Client: The target is a helix-turn-helix domain protein from Clostridium: MEVYERLKDLRKNVLKLNQEEFSKNIGLSRSNIANIEVGRINLTDRVISDICKEFNVNENWLRTGDGDMFNASFKSDDSFIKNVFTVLEQLSNEEWALLKKIVDKLK

The starting antibody Fv, numbered sequentially along its heavy (HC) and light (LC) chains, is: VH: EVQLVESGAEVKKPGSSVKVSCKASGYTSTSNDIHWVRQAPGQGLEWMGGIDPGLGITYYAQKFQGRVTITADESTSTAYMELSSLRSEDTAVYYCAREVDDEPYAMGVWGQGTTVTVSS VL: QSALTQPASVSGSLGQSVTISCTGTSSDVEGLYFVSWYQQHPGKAPNLMIYEDERPSGVSNRFSGSKSGNTASLTISGLQAEDEADYYCSSEEDVNILVFGGGTKLTVL

Computed backbone of the complex, before any changes:
């Protein structure tokens, strides 16, 4: 999978942004994004950096497909916290509703 | 769903200008590009230019650069095409067309066409 | 002048298939980008039939598109009388510069 194909998947299927919305967040025109996503215009180091900064995307993943798509949202080396986020991403709707009730009671 | 309604037919003299409007209706809140395509009698389709109405960015075919001005008014969901210094060879049907959501340059909705006749 | 070449006419019998070609004449290094196909009946606005290899909602699955190198193709299977129309391809010749092919008249015999 080419880098520009990963970019299209990230934008369309993960972030669920159309090209107009996406391009505005990184200061590019819609037509530039369209042509990048088909490999006609090069995805430059500057644009990769801007995407990663704006959307918290892991740069190595965008460039190579290796590793996690997103950077961890916590500033910590604690593997417990990282595992908590992994579990949260896997919760069913029923499990999520239960978690919300628990969190609300602990506040 | 989305429909494009163009302004009525125009009869113009050489050297004058024409401004065709293109109003979108049934519209949900996406800012898809609008394109202008003309067709002279018995001829094929000719792309003139387009606009990103959200950003106001315009782009024009080289043949029309300097004679065509494309604008949009987001508050009225209306795009405009103005062609100046008209000549008889500008006699044509002028279409506006709207891109399919998230499909660049795929014109999925077309206006009914505006006939512009240039004669003395 | 058009940067996209289409045959002026093609014909096919009811129930058969036809293919309409669209060939770019641009630079040596680039293929066709953002190819679309339009059908136009006399006196009517064009109608989008294919964008790249996809069909818009409501377009019959008898229509299909493909692209190889600098040539795009529209294939119409199971020809019906209403398929008789003019067909145009379009492509982005350069960034933000679109072009239409010269058009192909399809006759259903």
């Amino acid at each position: 999978m080419e880098v520009y194909e990963r970019l299209k998947d990230l934008r369309k299927n993960v972030l669920k942004l159309n090209q107009e919305e996406f391009s505005k967040n990184i200061g590019l025109s819609r037509s530039n994004i369209a042509n990048i996503e088909v490999g006609r215009i090069n995805l430059t180091d500057r644009v990769i950096s801007d995407i990663c900064k704006e959307f918290n995307v892991n740069e190595n993943w965008l460039r190579t497909g290796d590793g996690d798509m997103f950077n961890a949202s916590f500033k910590s080396d604690d593997s417990f916290i990282k595992n908590v986020f992994t579990v949260l991403e896997q919760l069913s709707n029923e499990e999520w509703a239960l978690l919300k009730k628990i969190v609300d009671k602990l506040k | 769903e989305v429909q494009l309604v163009e302004s009525g037919a125009e009869v113009k003299k050489p050297g004058s200008s024409v401004k065709v409007s293109c109003k979108a209706s049934g519209y949900t809140s996406t800012s898809n590009d609008i394109h202008w395509v003309r067709q002279a009698p018995g001829q094929g389709l000719e792309w003139m230019g387009g606009i990103d109405p959200g950003l106001g960015i315009t782009y024009y075919a080289q043949k029309f650069q300097g004679r065509v001005t494309i604008t949009a008014d987001e508050s009225t969901s209306t795009a405009y095409m103005e062609l100046s210094s008209l000549r008889s060879e500008d006699t044509a049907v002028y279409y506006c067309a709207r891109e399919v959501d998230d499909e660049p340059y795929a014109m999925g909705v077309w206006g009914q066409g505006t006939t512009v006749t240039v004669s003395s | 002048q058009s940067a996209l070449t289409q045959p002026a006419s093609v014909s096919g019998s009811l129930g058969q298939s036809v293919t309409i070609s669209c060939t770019g004449t641009s630079s040596d290094v680039e293929g066709l980008y953002f190819v679309s196909w339009y059908q136009q009946h006399p006196g009517k606005a064009p109608n989008l039939m294919i964008y790249e290899d996809e069909r818009p909602s409501g377009v019959s699955n008898r229509f299909s598109g493909s692209k190889s190198g600098n040539t795009a193709s529209l294939t119409i299977s199971g020809l019906q009388a209403e398929d008789e129309a003019d067909y145009y391809c379009s492509s982005e010749e350069d960034v933000n510069i679109l072009v239409f092919g010269g058009g192909t008249k399809l006759t259903v015999l």

Consultant: Every structure and outcome here is a computed prediction, with nothing measured in a lab.

Client: LC F34 rests against target A34, N35 and V38, and LC V95 against target I41. What do LC F34Y and V95L do?

Consultant: Predicted binding is much weaker, with no reliable placement on the target. The added hydroxyl or the larger leucine may crowd a snug surface.

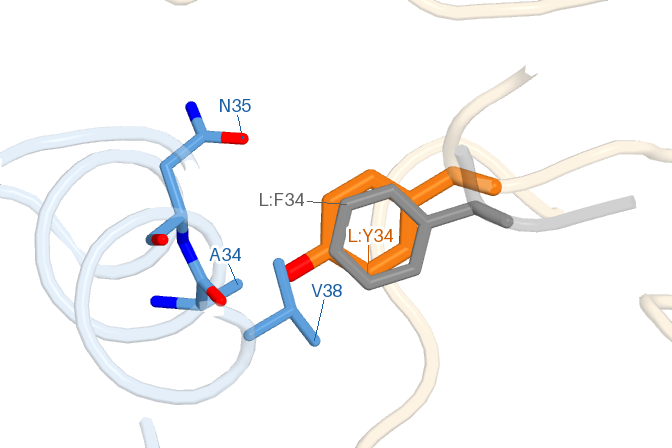
LC F34Y near target A34, N35 and V38, with the old side chain gray, the new one orange and target residues blue. Throughout, dashed lines are the polar contacts of just the one model drawn; the text counts only contacts that most of the models share.

Client: What about HC D52H with LC Y33D? HC D52 sits near the like-charged target E20, and LC Y33 lies against target V38 and R40.

Consultant: This mutant is expected to be a weaker binder. It docks differently: HC H52 has no stable contact, while LC D33 forms salt bridges with target K8 and R11 and touches K12. Those charge pairs may not make up for the lost aromatic packing.

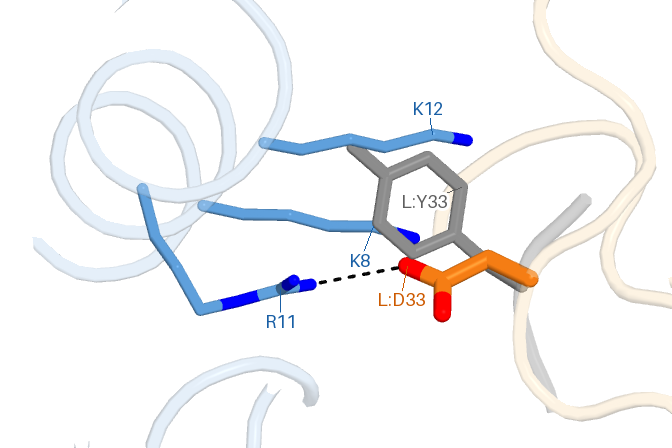
LC Y33D with target K8, R11 and K12, the old binder overlaid on the new pose.

Client: And HC D102T with LC Y33E and E92D? HC D102 pairs with target R11, touches N18 and hydrogen-bonds to the Q19 backbone. LC E92 hydrogen-bonds to target N35 and holds R40 through a salt bridge and a backbone hydrogen bond.

Consultant: Predicted binding is far weaker, and no dependable pose emerges. Two well-connected acids and a packing ring change together, so the loss cannot be assigned to one.

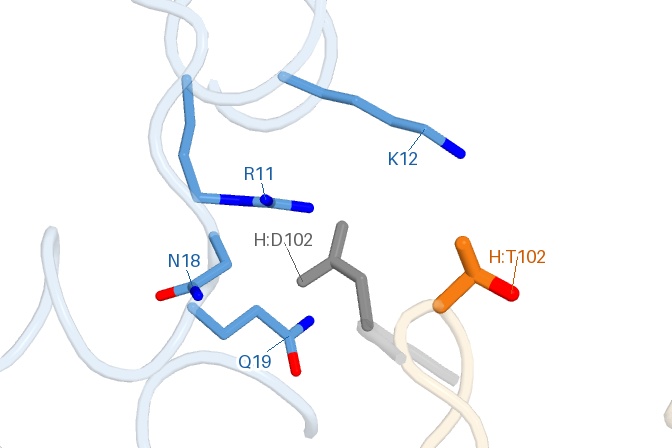
HC D102T overlaid on the earlier pose, with target R11, K12, N18 and Q19.

Client: What if LC E92Q alone changes that partner of target N35 and R40?

Consultant: It is expected to be a much weaker binder, with no trustworthy pose. Glutamine keeps the length and can still hydrogen-bond, which suggests that the negative charge facing target R40 is what matters.

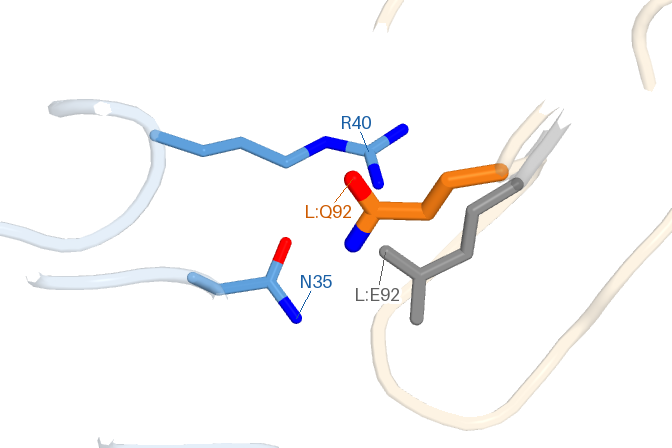
LC E92Q overlaid on the earlier pose, with target N35 and R40.

Client: How about HC E99Q and D102H with LC Y33W? The two acids pair with target R30 and R11 respectively, and the tyrosine covers target V38 and R40.

Consultant: Predicted binding weakens sharply, and the docking is uncertain. Removing two arginine partners is a plausible cause, though the bulkier tryptophan could contribute.

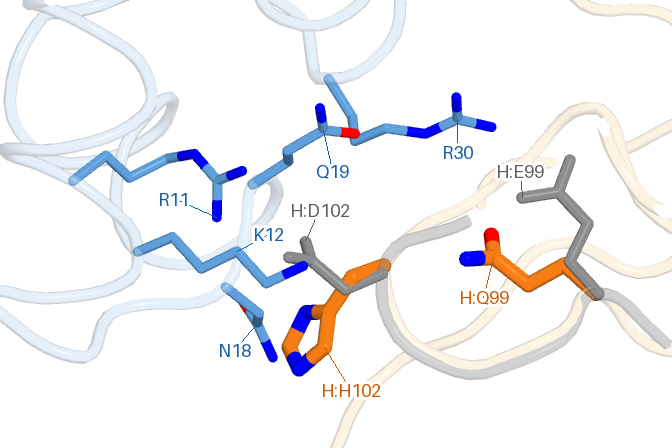
HC D102H and E99Q overlaid on the earlier pose, with target R11, N18, Q19 and R30.

Client: HC E103 only grazes target K12, and LC E93 makes a backbone hydrogen bond to target R40. What happens with HC E103V and LC E93Q?

Consultant: The prediction is weaker binding, without a clear pose. Neither side chain has a firm contact to lose, so reduced attraction to a basic site is only a guess.

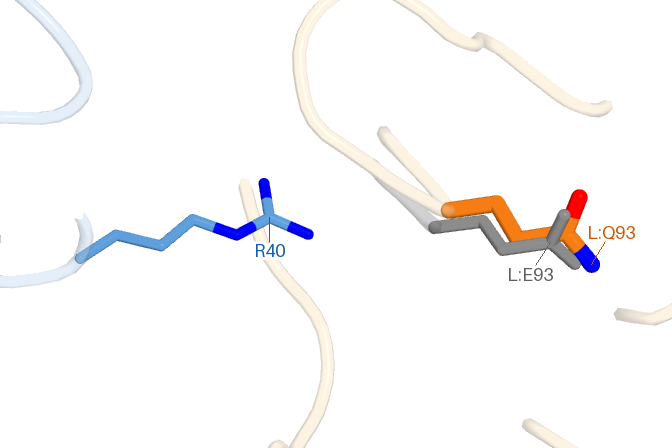
LC E93Q beside target R40.

Client: Take HC G54K, L55Q and Y105E. The first two positions brush target E20 and K24, and the tyrosine brushes target R30, S31 and N35.

Consultant: A far weaker binder is expected, with no settled placement. Such light contacts do not explain it; replacing a glycine or an aromatic ring might reshape the loops.

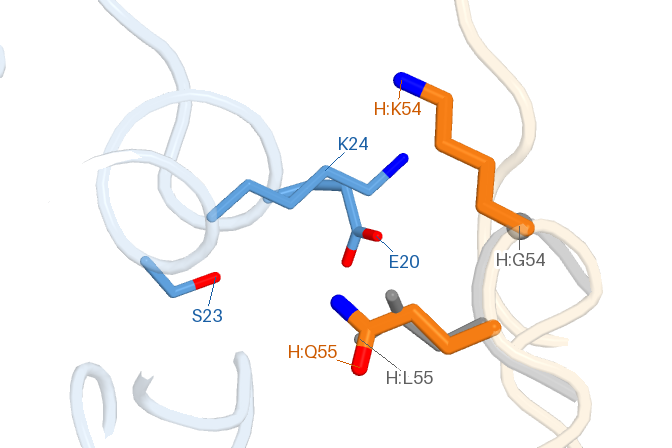
HC G54K and L55Q overlaid on the earlier pose, with target E20, S23 and K24.

Client: And HC Y105F with LC Y33Q, changing the tyrosine near target S31 and the one on target V38 and R40?

Consultant: Predicted binding is weaker, and the new contacts cannot be read reliably. One position loses a hydroxyl and the other its ring, and either could matter.

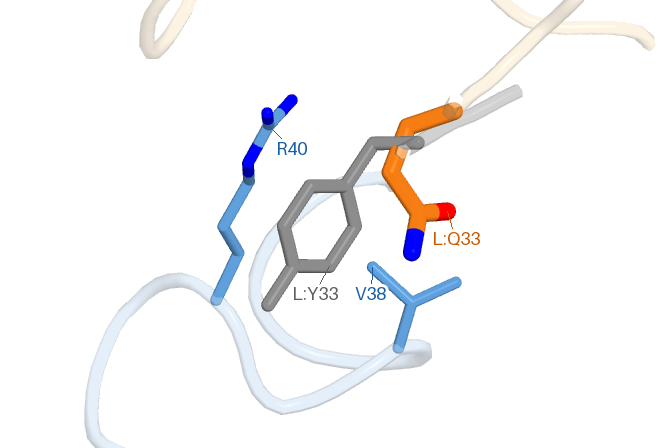
LC Y33Q beside target V38 and R40.

Client: What of HC G54E, on the fringe of target E20 and K24, with LC E93I, where the backbone bonds to target R40?

Consultant: This is expected to be a weaker binder, so the starting design remains the best design so far. The pose is uncertain, but the new glutamate might repel target E20 or strain its loop.

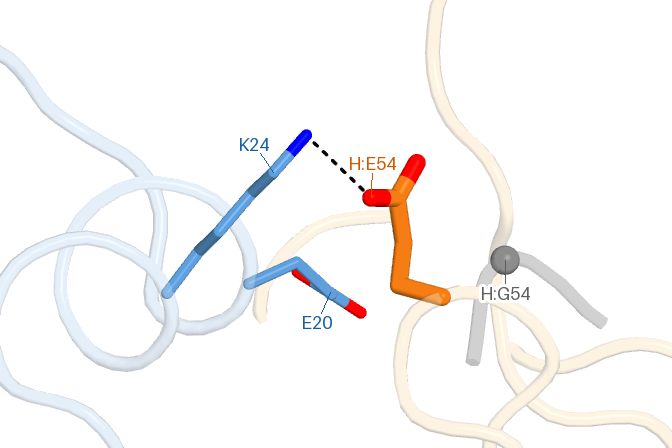
HC G54E beside target E20 and K24.

Client: HC D33, in the first heavy-chain binding loop, forms a salt bridge with target R30. What does HC D33E do?

Consultant: Predicted binding is stronger, making this the best design so far. HC E33 keeps the bridge and now also packs against target R30, while HC D101 gains a hydrogen bond to target N18. The extra methylene probably lets the acid lie more closely along the arginine.

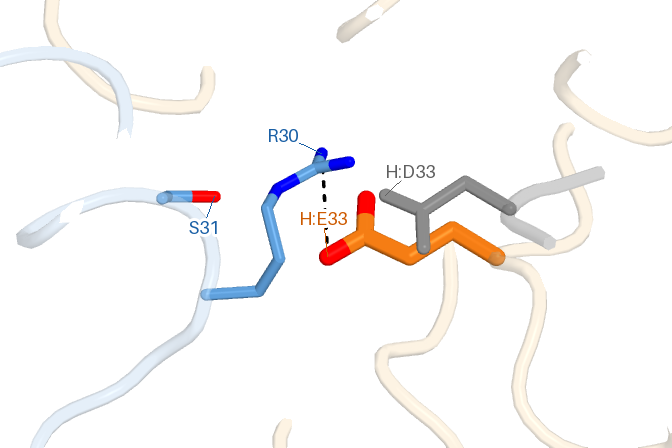
HC D33E beside target R30 and S31.

Client: On that background, what about HC P104L with LC Y33Q and E92D? The proline touches target Q19 and A34, and the LC pair engages target N35, V38 and R40.

Consultant: A much weaker binder is expected, with no convincing pose. Losing proline may loosen the third heavy-chain loop, but the lost ring and shortened acid are also candidates.

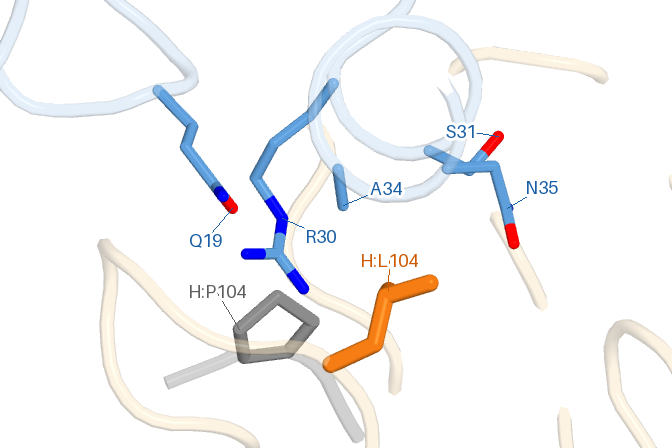
HC P104L among target Q19, R30, S31, A34 and N35.

Client: HC L55 now touches target S29, and LC V95 touches target N35 and I41. How do HC L55M and LC V95I fare?

Consultant: Predicted binding is stronger, and both carry forward. LC I95 keeps its contacts and adds target R40. HC M55 has no consistent contact, and HC Y105 loses a hydrogen bond to target S31. Fuller packing by isoleucine, which retains valine's branching near the backbone, is a likely reason, though neither substitution is tested alone.

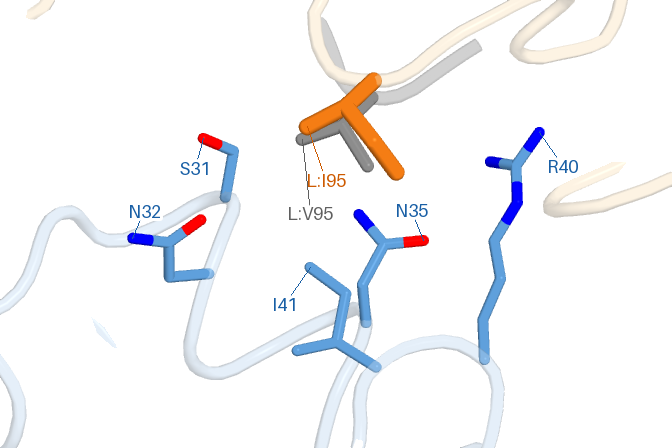
LC V95I among target S31, N32, N35, R40 and I41.

Client: Consider HC N32G with LC E93I and D94E. HC N32 has no stable contact, LC E93 has its backbone bond to target R40, and LC D94 only skims that arginine.

Consultant: The mutant is expected to be a stronger binder and becomes the best design so far. Contacts at those positions are unchanged. Elsewhere, HC S31 gains a hydrogen bond to target N18, HC I57 meets target S29, and HC Y105 regains its bond to target S31. The benefit may be indirect, through how the loops settle.

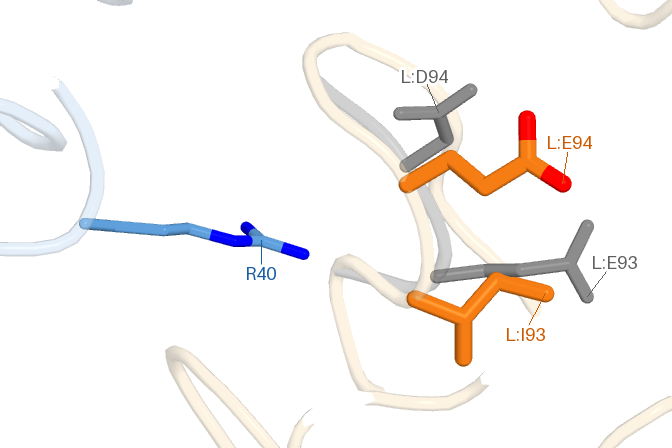
LC E93I and D94E beside target R40.

Client: What about HC D52E with LC G31R? HC D52, still near target E20, now hydrogen-bonds to the target R30 backbone. LC G31 has no lasting contact.

Consultant: Predicted binding is stronger, and both are kept. HC E52 packs against target S29 and R30 and bonds to the backbone of target R30 and S31, while LC R31 finds no regular partner. The longer acid's reach probably helps, even though HC S31 loses its bond to target N18 and HC E33 now sits near the like-charged target E20.

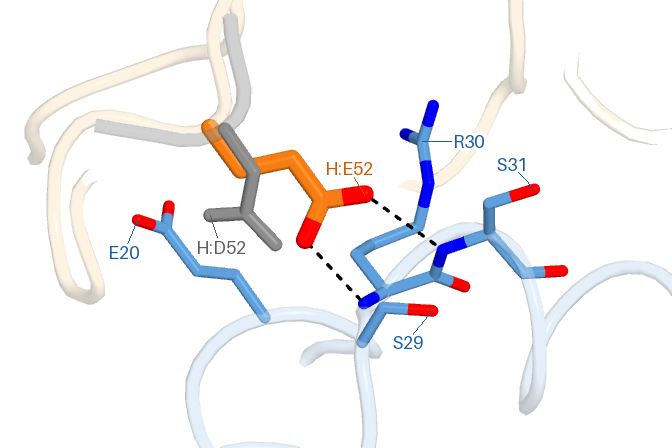
HC D52E among target E20, S29, R30 and S31.

Client: And HC I57T with LC E92D? The isoleucine rests on target S29, and the glutamate holds target N35 and R40.

Consultant: Here predicted binding is weaker. LC D92 keeps both links to target R40 but loses N35, apparently for lack of reach. HC T57 loses target S29, and HC E52 no longer packs against target S29 or R30, although HC D102 gains packing with target Q19. Either shortened side chain could be responsible.

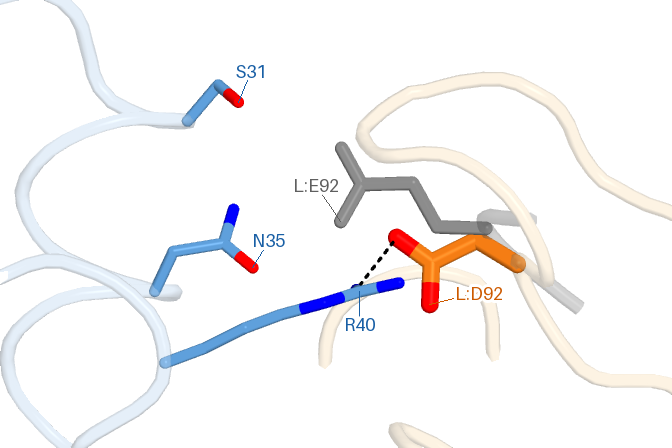
LC E92D beside target S31, N35 and R40.

Client: HC G32 grazes target E20, and HC Y105 hydrogen-bonds to target S31. What follows from HC G32T and Y105K?

Consultant: It is expected to be a weaker binder. HC T32 still grazes target E20, but HC K105 makes no stable contact. HC E33 loses its packing with target R30, and HC M55 loses a contact it has picked up with target K24. Lysine may be unwelcome near target R30, or threonine may displace the neighboring HC E33.

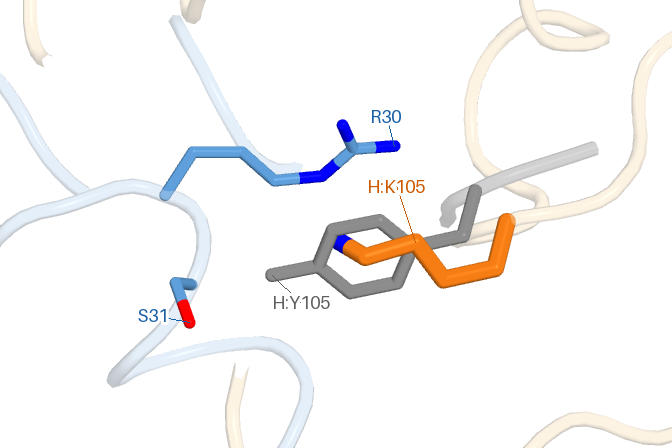
HC Y105K beside target R30 and S31.

Client: Which design is best overall?

Consultant: The one carrying HC N32G, D33E, D52E and L55M with LC G31R, E93I, D94E and V95I. Its interface is confidently modelled, and it is expected to be a much stronger binder than the start: VH: EVQLVESGAEVKKPGSSVKVSCKASGYTSTSGEIHWVRQAPGQGLEWMGGIEPGMGITYYAQKFQGRVTITADESTSTAYMELSSLRSEDTAVYYCAREVDDEPYAMGVWGQGTTVTVSS VL: QSALTQPASVSGSLGQSVTISCTGTSSDVERLYFVSWYQQHPGKAPNLMIYEDERPSGVSNRFSGSKSGNTASLTISGLQAEDEADYYCSSEIEINILVFGGGTKLTVL

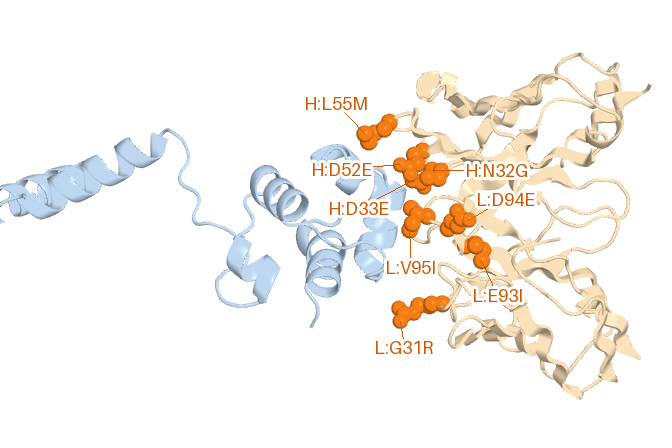
The final complex, with the target pale blue, the binder pale orange and side chains that differ from the start as orange spheres.

Client: So what does this target want from a binder?

Consultant: The predictions favor acids facing its arginines: HC E33 and E99 at target R30, HC D102 at target R11, and LC E92 at target R40. Single substitutions support glutamate over aspartate at HC 33 and over glutamine at LC 92. The rest relies on contacts and combined substitutions, including the preference for glutamate at HC 52 to reach the target backbone.

Around those charges, they favor close packing: aromatic LC Y33 and F34 over target V38, branched LC I95 on target I41, HC I57 on target S29 and HC P104 on target A34, with HC Y105 and LC N96 hydrogen-bonding to target S31. They argue against neutralizing LC E92 and, less directly, against shortening it, removing the other arginine partners, or replacing HC G54, HC Y105 or LC Y33.